The target is a DUF3846 domain-containing protein from an unclassified member of the Caudoviricetes, and the sequence may cover just one domain. Its site combines a largely hydrophobic helix face with an adjacent arginine-bearing loop. The binder is a nanobody.

Target sequence: MKGVVVTTNHEVRVEDFSDPLYKTVGSAVGGYIEHVHPMRLARPLCMIVNEEGRLLDLPLNHIGSFFYGTDQHGEPIVGNIVVMKDGYRNGEPDIVGLDDSEVERVKYTISTLMSMMNLQPKGDNT

Starting nanobody: EVQLVESGGGLVQAGGSLRLSCVASGITLSDFGMAWYRQPPGNERDWVATIWLDTPYYADSVKGRFTVSRDNAKNTLYLQMNSLEPEDTATYYCWDSFRNIWGQGTLVTVSS

Predicted starting complex, target first:
């Protein structure tokens, strides 16, 4: 299942997550996962964050905080985030992956937002 | 100055159709997601449909009956509602997810 990871260093990458998602997505966010529906990310899109991010003192995620509505006031999103989709698995509500066109649309949306916020990736691999 | 204004609601018989419009003023419709929500009498607001970069998404309860679309030249979001059921009775709201702006709503009443 594909998701779009946005790091605290403003890097955007596509990852293919296998089951169980609490392990594979958990690895991307750095711990236990929390499934949220942020105010600036329309359904069916959803966002997955580190459930214990503030306890772990993780760095601020500007994109995640914007989606959540806490980029200026309130409790910001910290740590890496993953954008995925609400759907059904085996007839039950669940997190599902993005298809290839959805991935490109999410990437375009985030890239546009980063440009508007003057955020630059820190992809330094010296 | 910046607002979303819904129209096209009214009384319709079951099996009928309505087309709702949402006109944006003071802003251009968002590419990050424009959505329709509805609030049935005495209930919470429920998601109906989203259009995101011209791709539509639907709640299961309306899939195949409702169509969301946008006309960028008219700065207008549409919801075409077909095969209406009494359970579709609600106030329908337009939402700009990027700006977190809601319209005032338009009432749809579906009689049996």
């Amino acid at each position: 299942m594909k998701g779009v990871v946005v790091t605290t260093n403003h890097e955007v990458r596509v990852e293919d997550f296998s089951d169980p998602l609490y392990k594979t997505v958990g690895s991307a966010v750095g711990g236990y996962i929390e499934h949220v529906h942020p105010m600036r990310l329309a359904r069916p899109l959803c966002m997955i964050v580190n459930e214990e991010g503030r306890l772990l003192d993780l760095p601020l995620n500007h994109i995640g905080s914007f989606f959540y509505g806490t980029d200026q006031h309130g409790e910001p999103i910290v740590g890496n985030i993953v954008v995925m989709k609400d759907g059904y698995r085996n007839g039950e509500p669940d997190i599902v992956g993005l298809d290839d066109s959805e991935v490109e649309r999410v990437k375009y949306t985030i890239s546009t937002l980063m440009s508007m916020m003057n955020l630059q990736p820190k992809g330094d691999n010296t | 100055e910046v607002q979303l204004v819904e129209s096209g609601g009214g009384l319709v018989q079951a099996g009928g159709s309505l087309r709702l419009s949402c006109v944006a003023s003071g802003i251009t419709l968002s590419d990050f997601g424009m959505a329709w929500y509805r609030q049935p009498p005495g209930n919470e607001r429920d998601w109906v449909a989203t259009i995101w970069l011209d791709t539509p998404y639907y709640a299961d309860s309306v899939k195949g009956r409702f169509t969301v679309s946008r006309d960028n030249a008219k700065n207008t979001l549409y919801l075409q509602m077909n095969s209406l059921e009494p359970e579709d009775t609600a106030t329908y709201y337009c939402w700009d997810s990027f700006r977190n702006i809601w319209g005032q709503g338009t009432l749809v009443t579906v009689s049996s």

Every structure and effect described here is a computed prediction, not a measurement. Numbering runs sequentially along each chain and follows no antibody scheme. All mutations are in the binder.

At the start, binder F32 in CDR1 and W52, L53, T55 and Y57 in CDR2 meet the target helix between E102 and T112. Binder W47 and T50 lie against the target loop at R43 and P44. In CDR3, W95, S97 and N100 cover target M39 and A42, while F98 reaches target F66 and L113.

The first candidate is F32S, and its predicted affinity is lower than that of the starting design. The phenylalanine rests on target T109 and T112, and with serine the nanobody has no reliable modelled placement. Serine is probably too small and polar to cover the threonine methyl groups.

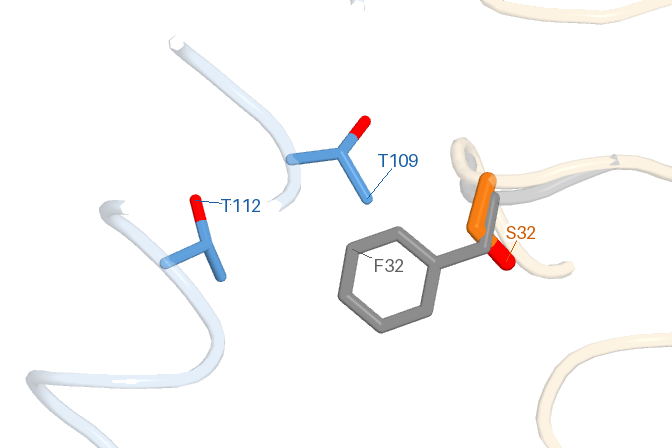
F32S beside target T109 and T112, with the old side chain in gray, the new one in orange and target residues in blue. Here and below, any dashes link polar atoms that lie close in one sampled model; a bond that most other predictions lack is treated as absent in the text.

The form combining Y57N and S97Q is predicted to perform far worse than the starting design. Binder Y57 lies on target P44 and hydrogen bonds to E102, while binder S97 sits against target A42. The double mutant yields no dependable complex, so neither mutation can be singled out.

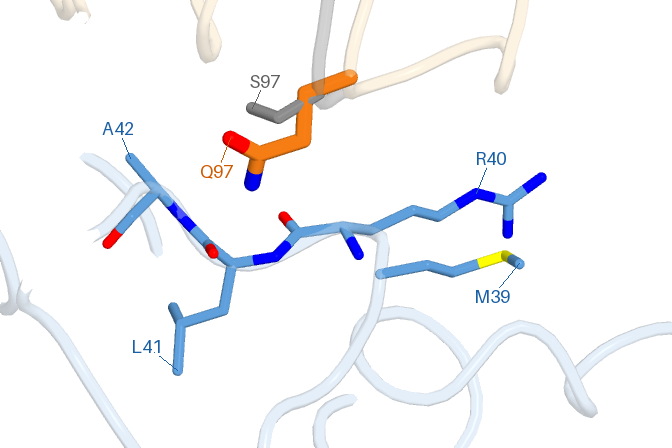
S97Q with target M39, R40, L41 and A42.

Pairing L53F with N100T helps predicted binding. Binder F53 keeps the leucine's partners, target R105 and Y108, and an aromatic ring plausibly suits their flat side-chain groups. Binder T100 stays on target M39, adds contact with R40 and hydrogen bonds to Q72, while binder W95 leaves target A42. The gain belongs to the pair, and both mutations are carried forward.

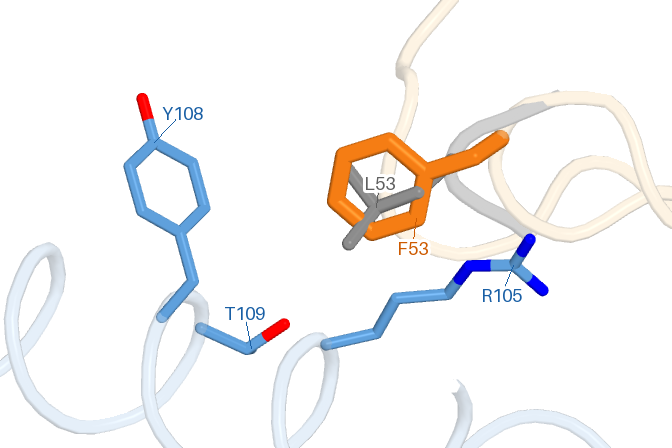
L53F with target R105, Y108 and T109.

Candidate F98R has much lower predicted affinity than the best design so far. Binder F98 now nestles against target F66 and M116, with its backbone hydrogen bonded to target R40. Arginine leaves the binding mode uncertain, probably because its charge is a poor match for this nonpolar patch.

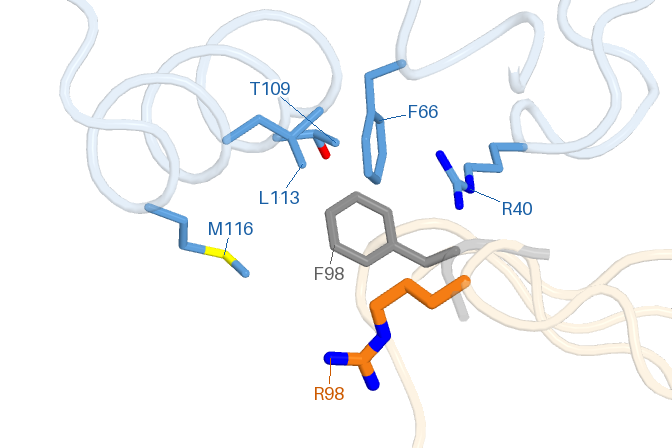
F98R among target R40, F66, T109, L113 and M116.

The S97D form is modelled to perform far worse than the best design so far. The serine fits against target A42, and aspartate gives no trustworthy arrangement. Although the target loop carries arginines, a carboxylate here may end up crowded against its backbone and shielded from water.

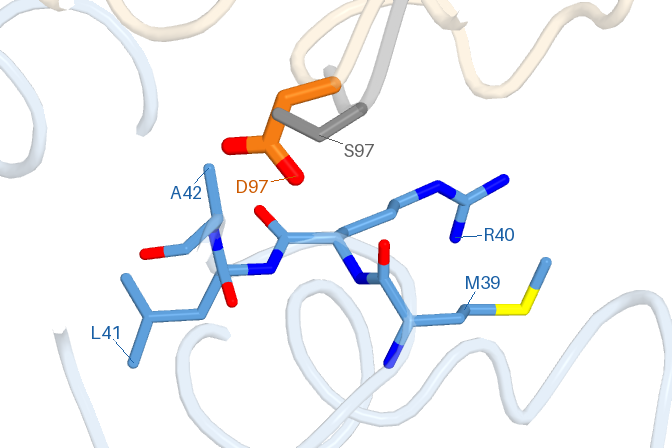
S97D beside the target loop from M39 to A42.

Combining S97A with F98R greatly hurts predicted binding. Binder A97 only grazes target R40 and A42, and binder R98 keeps target M116 but loses F66. Contacts shift elsewhere too, with binder F32 trading target Y108 for L113. F98R alone already causes a large drop, so the effect of alanine remains unknown.

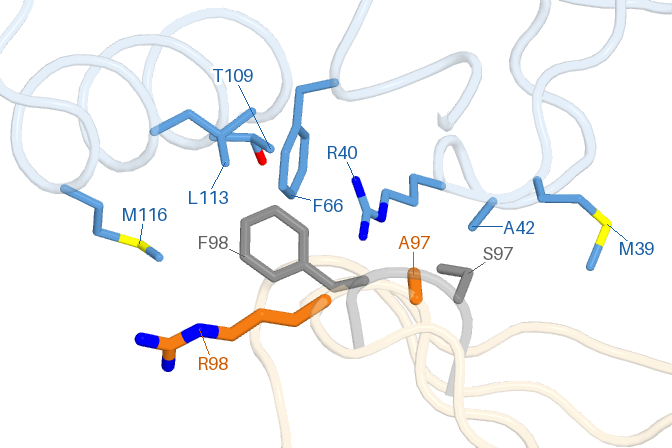
S97A and F98R with target residues including R40, A42, F66 and M116.

With T50S and S97D together, predicted affinity is much lower than for the best design so far. Binder T50 hydrogen bonds to the backbone of target R43. Serine retains a hydroxyl, but the complex is too uncertain to show whether that bond survives. S97D could account for the loss by itself.

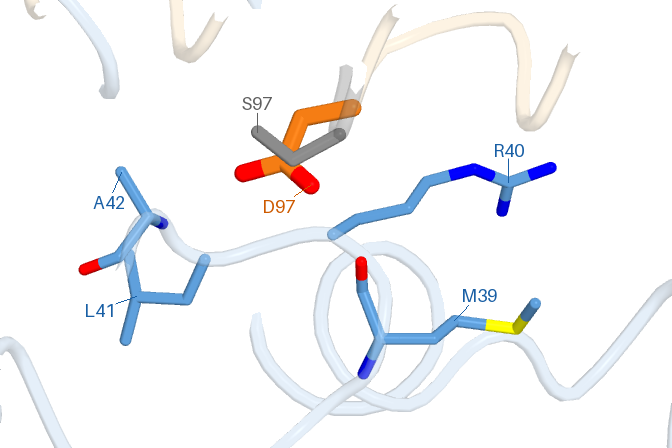
S97D facing target M39, R40, L41 and A42.

The Y57D form is expected to bind far worse than the best design so far. The tyrosine covers target P44 and hydrogen bonds to target E102, and no convincing placement emerges for the mutant. Aspartate would bring a negative charge near that glutamate, making repulsion a plausible cause.

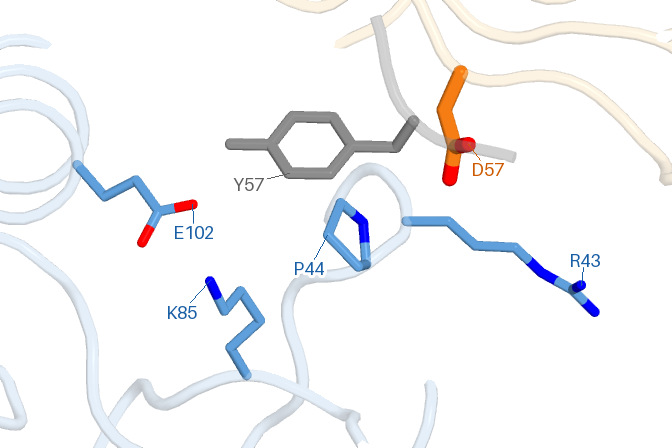
Y57D with target R43, P44, K85 and E102.

The Y57S mutation is roughly neutral for predicted binding. Serine only brushes target R43 and P44, and the bond from binder T50 to the target backbone is among the contacts lost. New contacts from binder W52 to target A42 and binder F98 to target L113 may compensate. The ring thus seems dispensable, which points to charge as the trouble with aspartate. Y57 is retained.

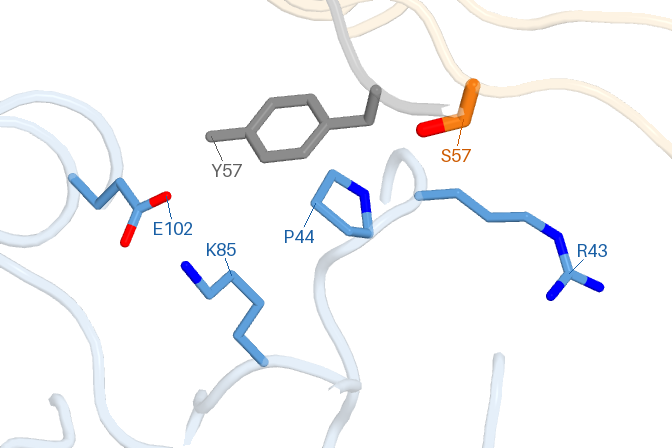
Y57S with target R43, P44, K85 and E102.

The candidate carrying G33T and S97R has much lower predicted affinity than the best design so far. Binder G33 skims target A42, the same residue that binder S97 rests on. Both mutations add bulk there, so crowding is a reasonable guess, but there is no reliable complex to inspect and their effects cannot be separated.

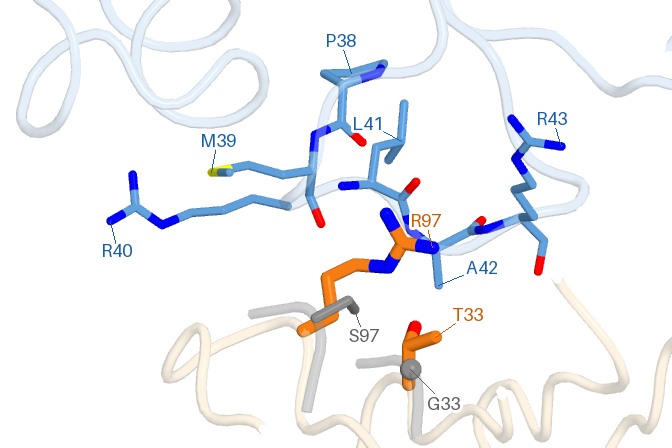
G33T and S97R laid onto the earlier design's pose, beside target P38 through R43.

The F98Y form performs worse in the prediction than the best design so far. Tyrosine still occupies the patch, touching target F66, L113 and M116, but the backbone hydrogen bond to target R40 disappears and binder F32 loses target Y108. The added hydroxyl may be awkward to accommodate among nonpolar side chains, though it costs less than arginine does.

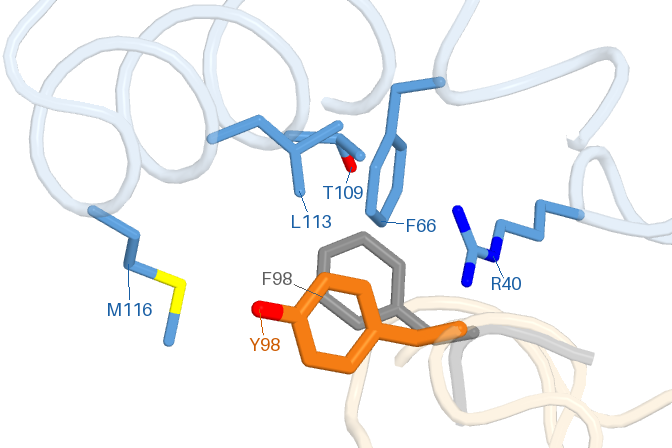
F98Y among target R40, F66, T109, L113 and M116.

The W95Y mutation greatly helps predicted binding. By this stage the tryptophan makes only glancing contact with target M39, whereas tyrosine hydrogen bonds to that residue's backbone. The slimmer ring appears to deliver its hydroxyl to a well-placed polar partner. Y95 joins F53 and T100 in the best design so far.

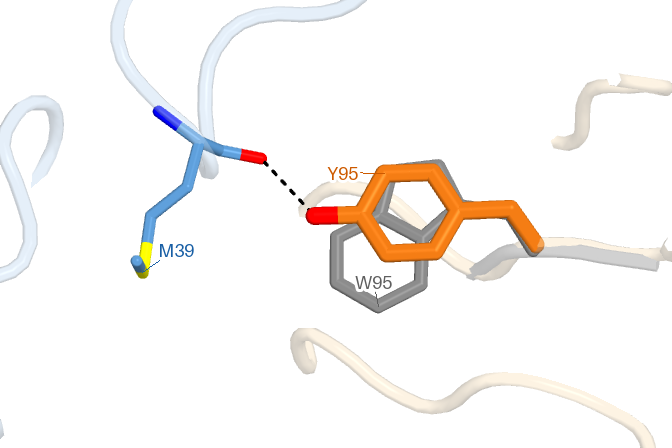
W95Y next to target M39.

Candidate D54E has predicted affinity similar to the best design so far. Binder D54 forms a salt bridge with target R105, while the longer glutamate finds no lasting partner. The bridge seems to contribute little, as is common for charge pairs exposed to water. D54 stays.

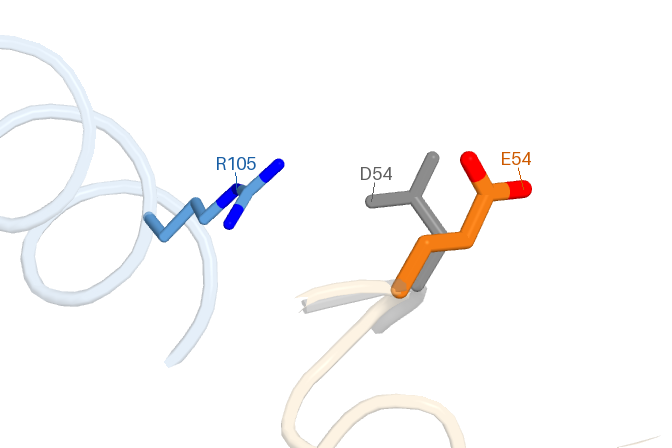
D54E next to target R105.

The form with F53L and T55L is predicted to perform far worse than the best design so far. Leucine at binder position 53 keeps target R105 but loses Y108. Leucine at position 55 also touches that arginine, but cannot make the threonine's hydrogen bond to it. Either loss, or both, could explain the drop.

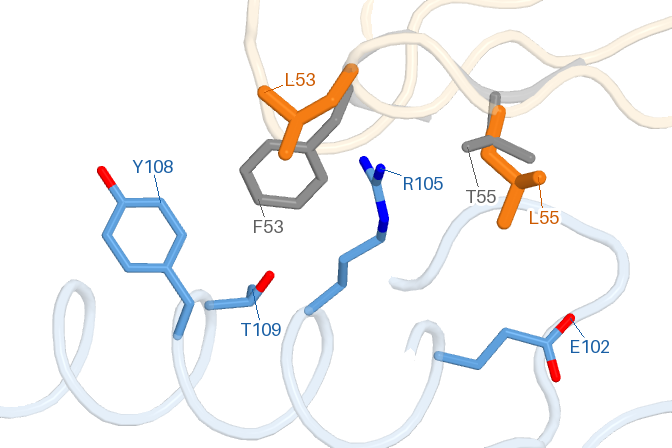
F53L and T55L with target E102, R105, Y108 and T109.

On its own, S97Q sharply hurts predicted binding. Where serine touches only target A42, glutamine also reaches R40 and L41 and hydrogen bonds to the M39 backbone. These added contacts do not explain the result. The longer side chain may strain the fit against the loop.

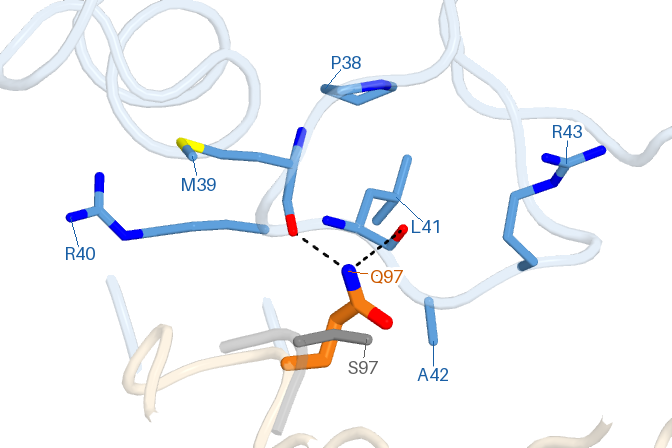
S97Q along the target loop from P38 to R43.

With F32R and F53Y together, predicted affinity is much lower than for the best design so far. Binder F32 spans target Y108, T109 and T112, whereas arginine holds no steady contact. Binder Y53 keeps target R105 but loses Y108. Reduced coverage of the helix probably outweighs new contacts from binder S97 and T100 to target R40, though each mutation's share is unknown.

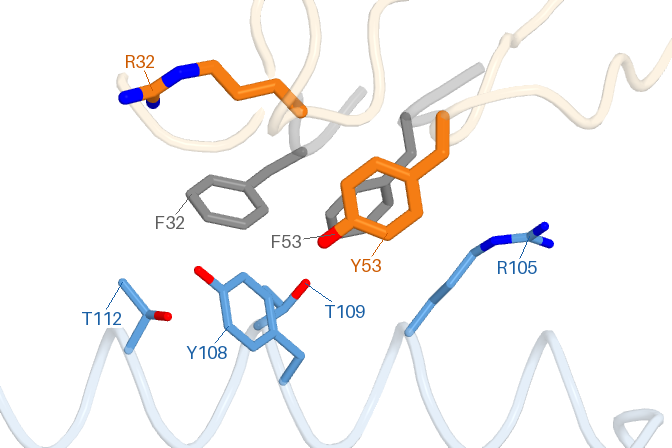
F32R and F53Y with target R105, Y108, T109 and T112.

The W52F form is predicted to perform better than the best design so far. Phenylalanine keeps target L45, R105 and V106 while giving up E102, and binder S97 gains contact with target R40. The smaller ring may fit this largely nonpolar spot more neatly and let CDR3 settle against the loop. F52 is carried forward.

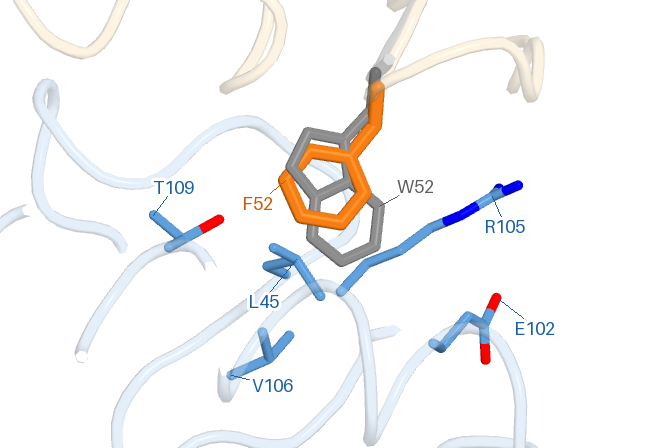
W52F among target L45, E102, R105, V106 and T109.

Repeated with F52 in place, S97Q hurts predicted binding, though less than before. Serine now touches target R40 and A42, and glutamine again adds L41 and a bond to the M39 backbone. The repeat suggests that a compact fit matters more here than extra contacts, and S97 stays.

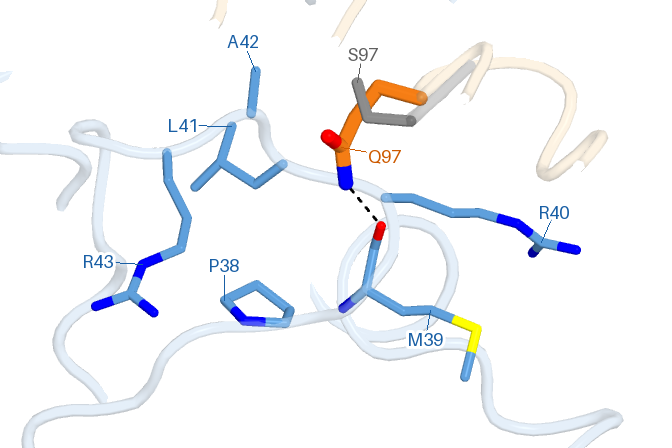
S97Q with target P38, M39, R40, L41, A42 and R43.

The best design overall carries W52F, L53F, W95Y and N100T. Its predicted binding is far better than that of the starting nanobody, and its interface is modelled with confidence.

Final nanobody: EVQLVESGGGLVQAGGSLRLSCVASGITLSDFGMAWYRQPPGNERDWVATIFFDTPYYADSVKGRFTVSRDNAKNTLYLQMNSLEPEDTATYYCYDSFRTIWGQGTLVTVSS

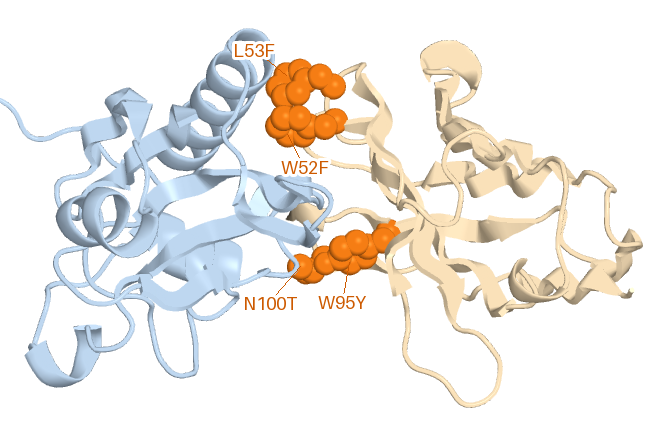
The final complex, with the target in pale blue, the binder in pale orange and side chains that differ from the start as orange spheres.

Against this target, the predictions favor nonpolar aromatic rings along the helix face. Binder F32 covers target Y108, T109 and T112, binder F52 sits on target L45, R105 and V106, and binder F98 meets target F66, T109, L113 and M116. Phenylalanine is preferred to serine at 32, tryptophan at 52, and tyrosine or arginine at 98. Binder F53 and T55 at target R105, and binder T100 at target R40, are also favored, but only on the evidence of paired mutations.

At the target loop, the predictions favor a tyrosine at binder position 95 that bonds to the target M39 backbone, and a small serine at 97. The D54 salt bridge and Y57 ring of the binder appear replaceable. The changes to avoid are aspartate or glutamine at 97, a negative charge at 57 near target E102, and polar or charged replacements for the rings at 32 and 98.